The target was a nucleotidyltransferase domain-containing protein from a Chloroflexota bacterium: MPMMFRFAEQRRKLLEEEFLRIAGEMRTLGAIRFWAAGDLAADRVGPDSDLDLVVVHETDAPFRHRSDFFTSHLRPTVGVRFTVYTPRELEEFEETDLFLRHSLRLSTPVEV

The starting binder was a nanobody: EVQLVESGGGLVQAGGSLRLSCVASGISLRNNIMAWYRQPPGNERDWVATIWRGASLYADSVKGRFTVSRDNAKNTLYLQMNSLEPEDTATYYCWDYASKIWGQGTLVTVSS

The site comprised a helical face bearing target E16, E17, F19 and L20, a neighbouring patch around L40 and D43, and the C-terminal tail, T108 to V112. The binder's CDR2 lay against the helix and CDR3 against the tail, with CDR1 reaching both. Numbering is sequential along each chain and follows no antibody scheme. All structures and binding effects described here were computed, not measured.

The first trial made the change R53K, and the predicted complex was less stable. In CDR2, R53 had formed a salt bridge with target D43 and a hydrogen bond to the backbone of target L40, despite the nearby positive charge of target R12. The variant could not be placed reliably. Lysine retained the charge, so the broader hydrogen-bonding capacity of arginine probably mattered.

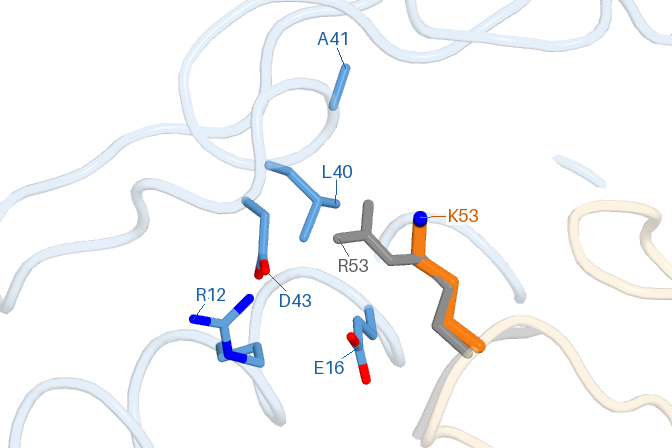
R53K near target R12, E16, L40 and D43, with the old side chain gray, the new one orange and target residues blue. Dashes in these pictures mark polar contacts in a single prediction; only those that persist from model to model count as bonds in the text.

With A55V, the computed result was a loss of binding. Binder A55 had rested against E16 and E17 of the target helix. Branched valine may have been too bulky for so close an approach, although no dependable structure emerged to confirm this.

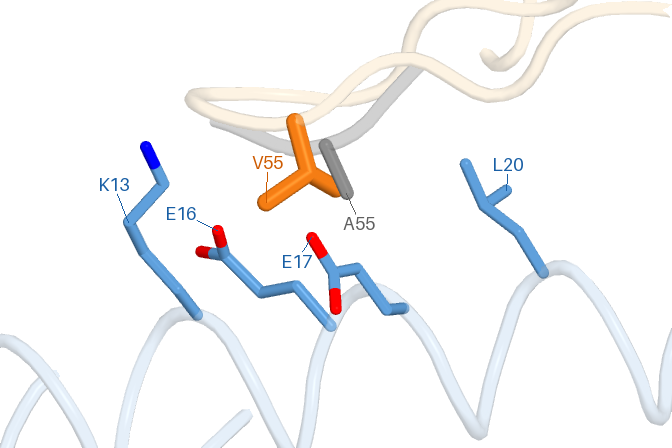
A55V beside target E16, E17 and L20.

For R53H, the prediction was impaired binding, with no settled binding geometry. Histidine is shorter than arginine and mostly uncharged, so it was presumably ill suited to linking target D43 and the L40 backbone.

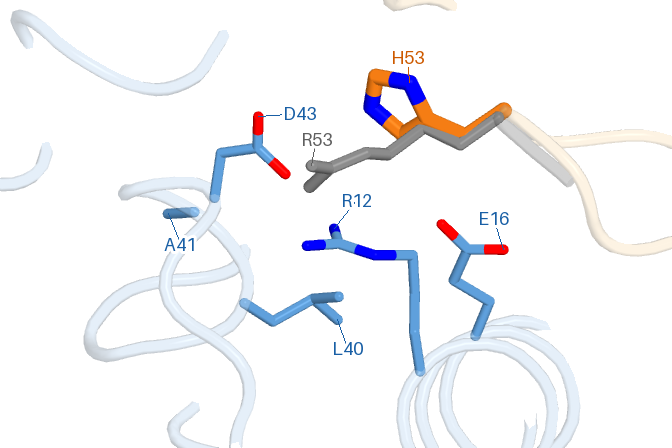
R53H with target R12, L40 and D43.

The S56N/K100R variant was expected to bind more weakly than the parent sequence, still the starting design. S56 in CDR2 had only grazed target L20, whereas K100 in CDR3 had lain against target E111 and hydrogen-bonded to the V112 backbone. The new contacts were uncertain, and neither change could be blamed alone.

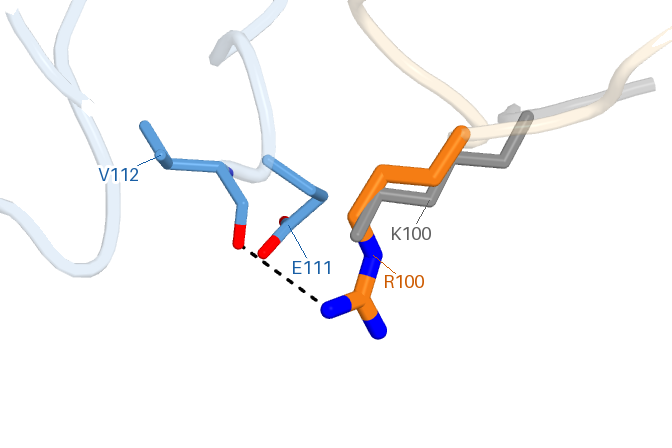
K100R beside target E111 and V112.

The binder carrying L57Q outperformed the parent sequence in predicted binding and replaced it. Glutamine, like leucine, leaned on target L20 from CDR2. Elsewhere, binder R53 gained packing against target E16, while binder W52 lost contact with L20. A polar tip may have suited a partly exposed position better.

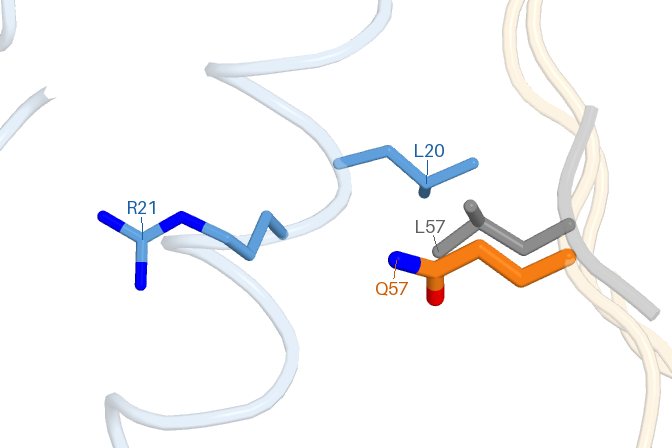
L57Q beside target L20 and R21.

Following R53D/S56N, the modelled complex was far less stable and its geometry uncertain. Aspartate put a negative charge where arginine had met the acidic target residues E16 and D43, making repulsion plausible. The contribution of S56N, at the fringe of target L20, was not isolated.

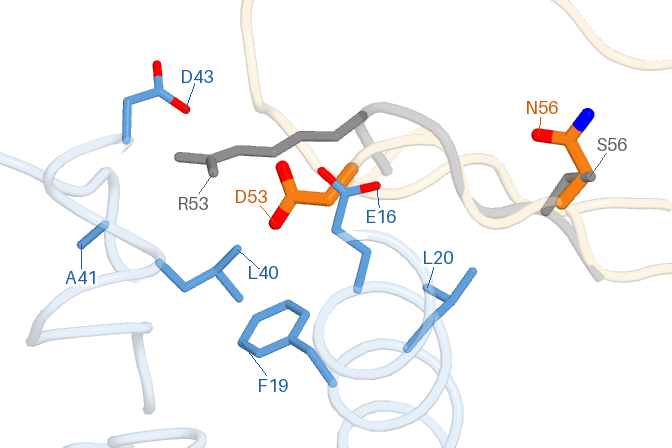
R53D/S56N laid onto the earlier design's pose, near target E16, L20, L40 and D43.

When the binder took on N32H/A98S, predicted binding improved, and both changes were kept. In CDR1, histidine contacted target T108 as asparagine had. In CDR3, A98 had merely brushed the target's tail, but serine hydrogen-bonded to the backbone of P109. That bond offered a plausible explanation, although the two changes were not tested separately.

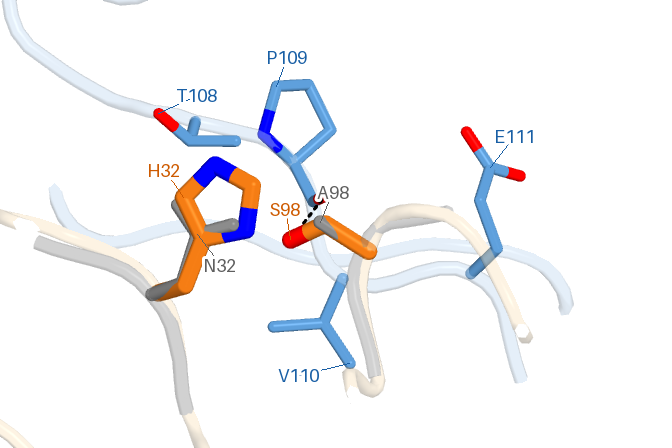
N32H/A98S along target T108, P109, V110 and E111.

Modelling of I33R/Y97F indicated severely impaired binding and gave no trustworthy arrangement. I33 in CDR1 had nestled against target F19, L20 and V110, a hydrophobic patch likely to disfavor a charge. Y97 in CDR3 had made a backbone-to-backbone hydrogen bond with target E111. Phenylalanine could in principle retain that bond, but a cost from losing the hydroxyl could not be excluded.

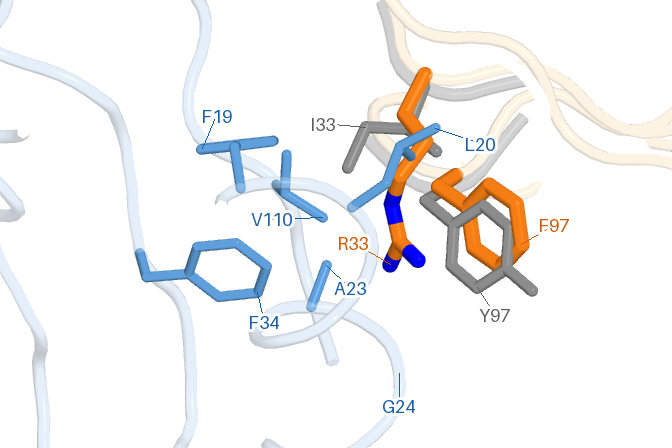
I33R/Y97F near target F19, L20, A23 and V110.

The G54S variant was expected to bind more tightly and became the parent sequence. Glycine had hydrogen-bonded to target E16 through its backbone; serine kept that bond and added another through its side chain. The salt bridge from binder R53 to target D43, which had lapsed, also returned. The hydroxyl probably helped to steady CDR2 on the helix.

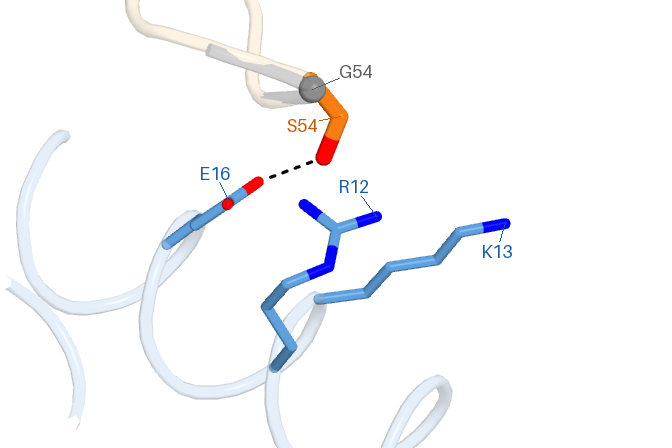
G54S beside target R12, K13 and E16.

The binder carrying I51L roughly matched the parent sequence in computed binding, and the change was dropped. This CDR2 isoleucine had scarcely reached target L20, and leucine made no persistent contact, consistent with a position contributing little to the interface.

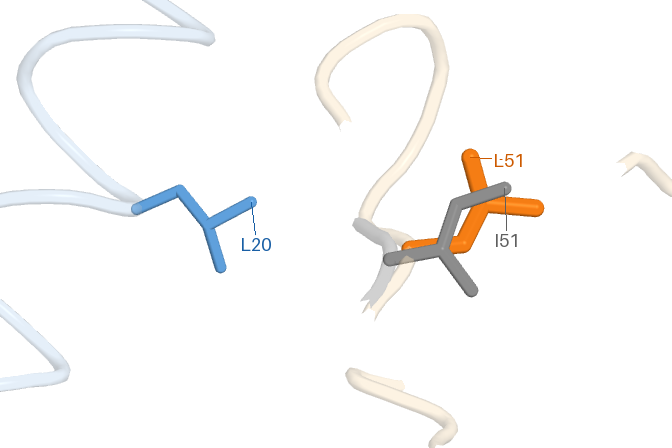
I51L near target L20.

Following T50D/Q57K, the predicted complex was more stable, and the pair was carried forward. Binder D50 settled against target L20, which threonine had only skimmed, and K57 maintained glutamine's contact with the same residue. Lysine's methylene groups can cover a hydrophobic surface, but the contacts did not explain why two charged residues were favored, or which mattered more.

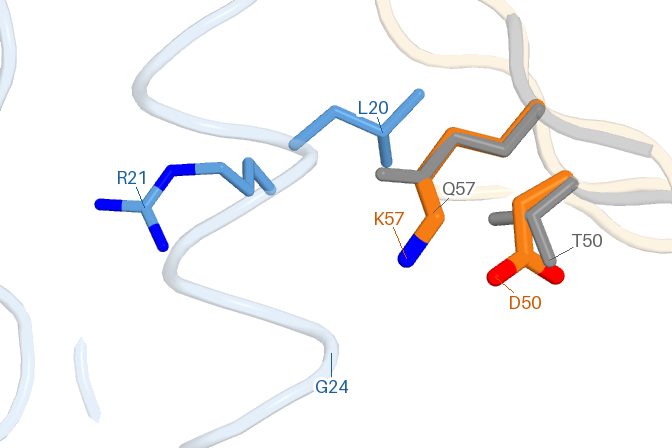
T50D/Q57K with target L20, R21 and G24.

Introducing H32R produced essentially no change in predicted binding, so histidine stayed. Arginine rested on target T108, as histidine and asparagine had, suggesting that this contact accepted varied polar side chains.

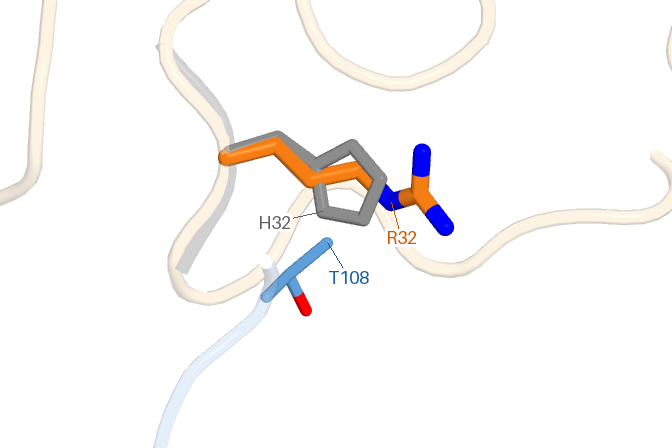
H32R beside target T108.

For I33V/Y97D, the calculations gave greatly impaired binding and left the binder's placement unresolved. Valine shortened the side chain facing target F19, L20 and V110. Aspartate replaced an aromatic ring with a negative charge at a position whose backbone had bonded to target E111. Lost packing and charge repulsion were both possible causes.

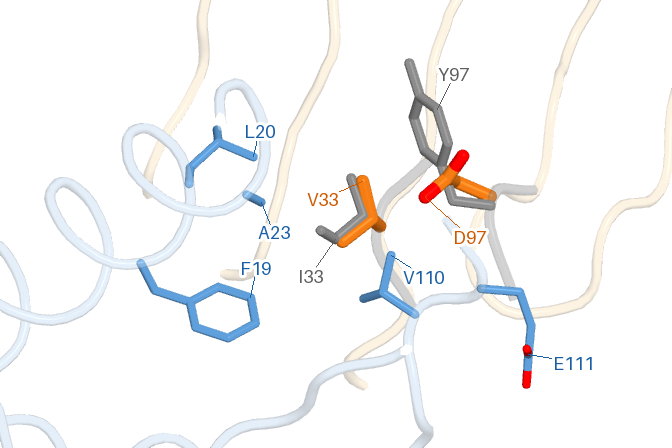
I33V/Y97D laid onto the earlier design's pose, near target F19, L20, V110 and E111.

The R53P/S54T variant was expected to bind far more weakly than the parent sequence, and no reliable complex was found. Binder R53 had by then formed salt bridges with both target E16 and D43, besides its bond to the L40 backbone. Proline lacks the groups for these interactions and may have distorted the loop, while threonine added a methyl group where S54 had bonded to target E16.

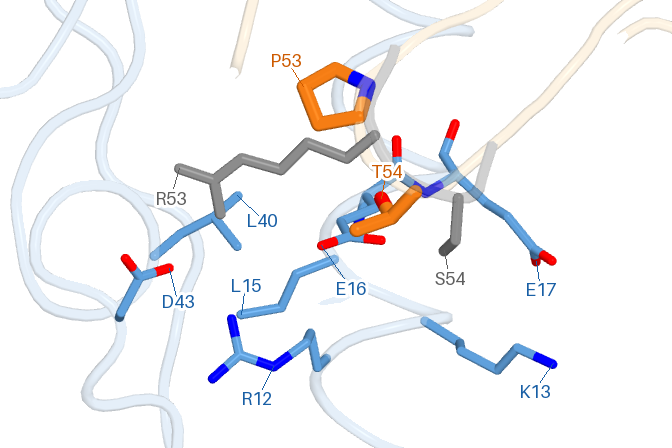
R53P/S54T laid onto the earlier design's pose, near target E16, L40 and D43.

The binder carrying I33S/S54T was about level with the parent sequence in modelled binding and was not adopted. T54 preserved serine's hydrogen bonds to target E16, so threonine could be accommodated there. S33 gave up isoleucine's packing and only grazed target L20 and V110. Binder W52 and R53 gained packing on target L20 and L40, respectively, while binder D50 left L20 and binder R30 lost a salt bridge to target D43. These shifts may have cancelled out.

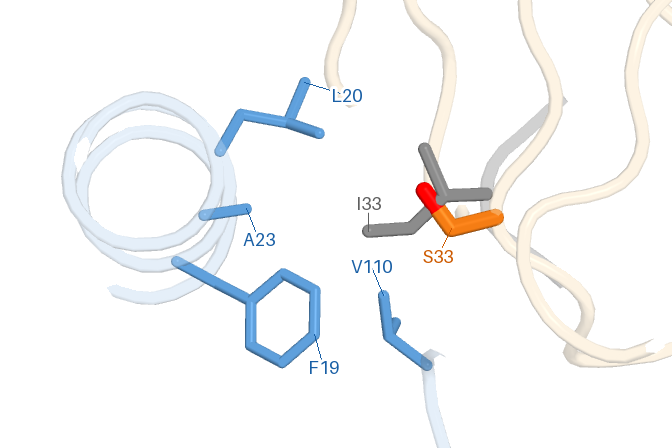
I33S with target F19, L20, A23 and V110.

Following R30K, the computed complex was about equally stable, and arginine was retained. R30 in CDR1 had formed a salt bridge with target D43, which lysine hardly reached. That bridge therefore appeared dispensable, whereas the same exchange at binder position 53 had been costly.

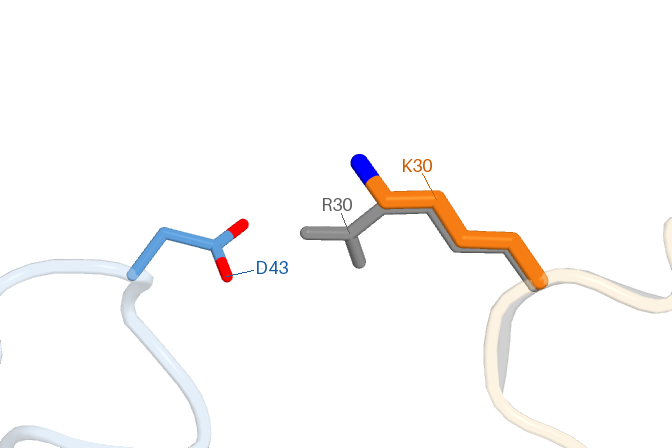
R30K near target D43.

With I33L, the result was an improvement in predicted binding, and leucine entered the parent sequence. Isoleucine had contacted target F19, L20 and V110, whereas leucine kept only V110. The contacts alone did not account for the gain; leucine's different branching may have allowed a less strained fit.

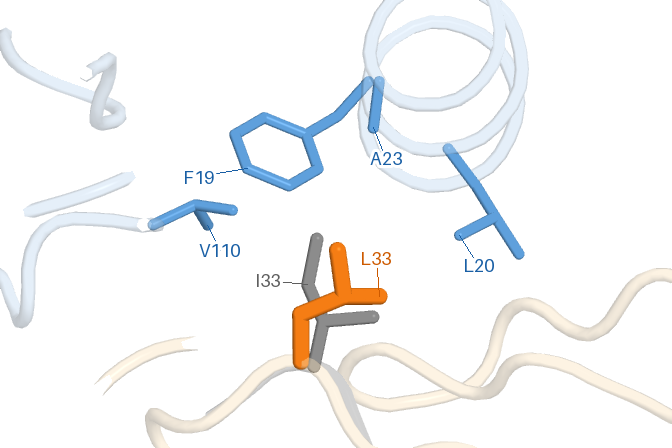
I33L with target F19, L20, A23 and V110.

For L33M, the prediction was practically unaltered binding, and leucine remained. Methionine reached target L20 and A23 as well as V110. Binder W52 gained contact with L20 as binder K57 lost it, and binder R53 added a salt bridge to target E16 and packing on L40. Broader contact thus brought no evident advantage.

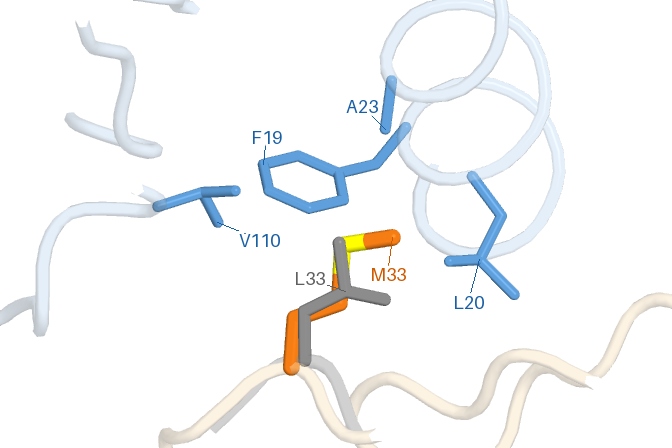
L33M with target F19, L20, A23 and V110.

The best design carried N32H/I33L/T50D/G54S/L57K/A98S, had a confidently modelled interface, and was predicted to bind far better than the starting nanobody: EVQLVESGGGLVQAGGSLRLSCVASGISLRNHLMAWYRQPPGNERDWVADIWRSASKYADSVKGRFTVSRDNAKNTLYLQMNSLEPEDTATYYCWDYSSKIWGQGTLVTVSS

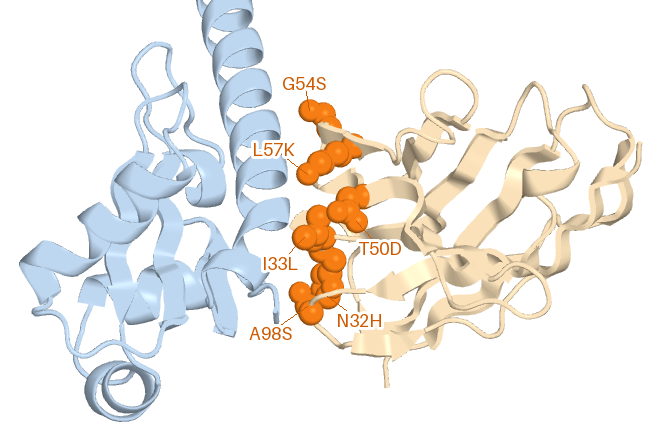
The final complex, with the target pale blue, the binder pale orange and side chains that differ from the start as orange spheres.

The predictions favored an interface centred on CDR2. There, aromatic W52 covered target E16, F19, A36 and L40; arginine at 53 linked target D43 to the L40 backbone; a small hydroxyl-bearing residue at 54 bonded to target E16; and alanine at 55 fitted close to the helix. Binder D50 and K57, favored as a pair, met target L20. Along the target's tail, the preferred binder had leucine or methionine at 33 and tyrosine at 97 against V110, lysine at 100 against E111, and the H32/S98 pair meeting T108 and the P109 backbone. Binder positions 30, 32 and 51 tolerated the single changes tried. The predictions argued against replacing R53, even with lysine, against valine at 55, and against the paired changes at 33 and 97 that brought a charge toward the target's hydrophobic patch.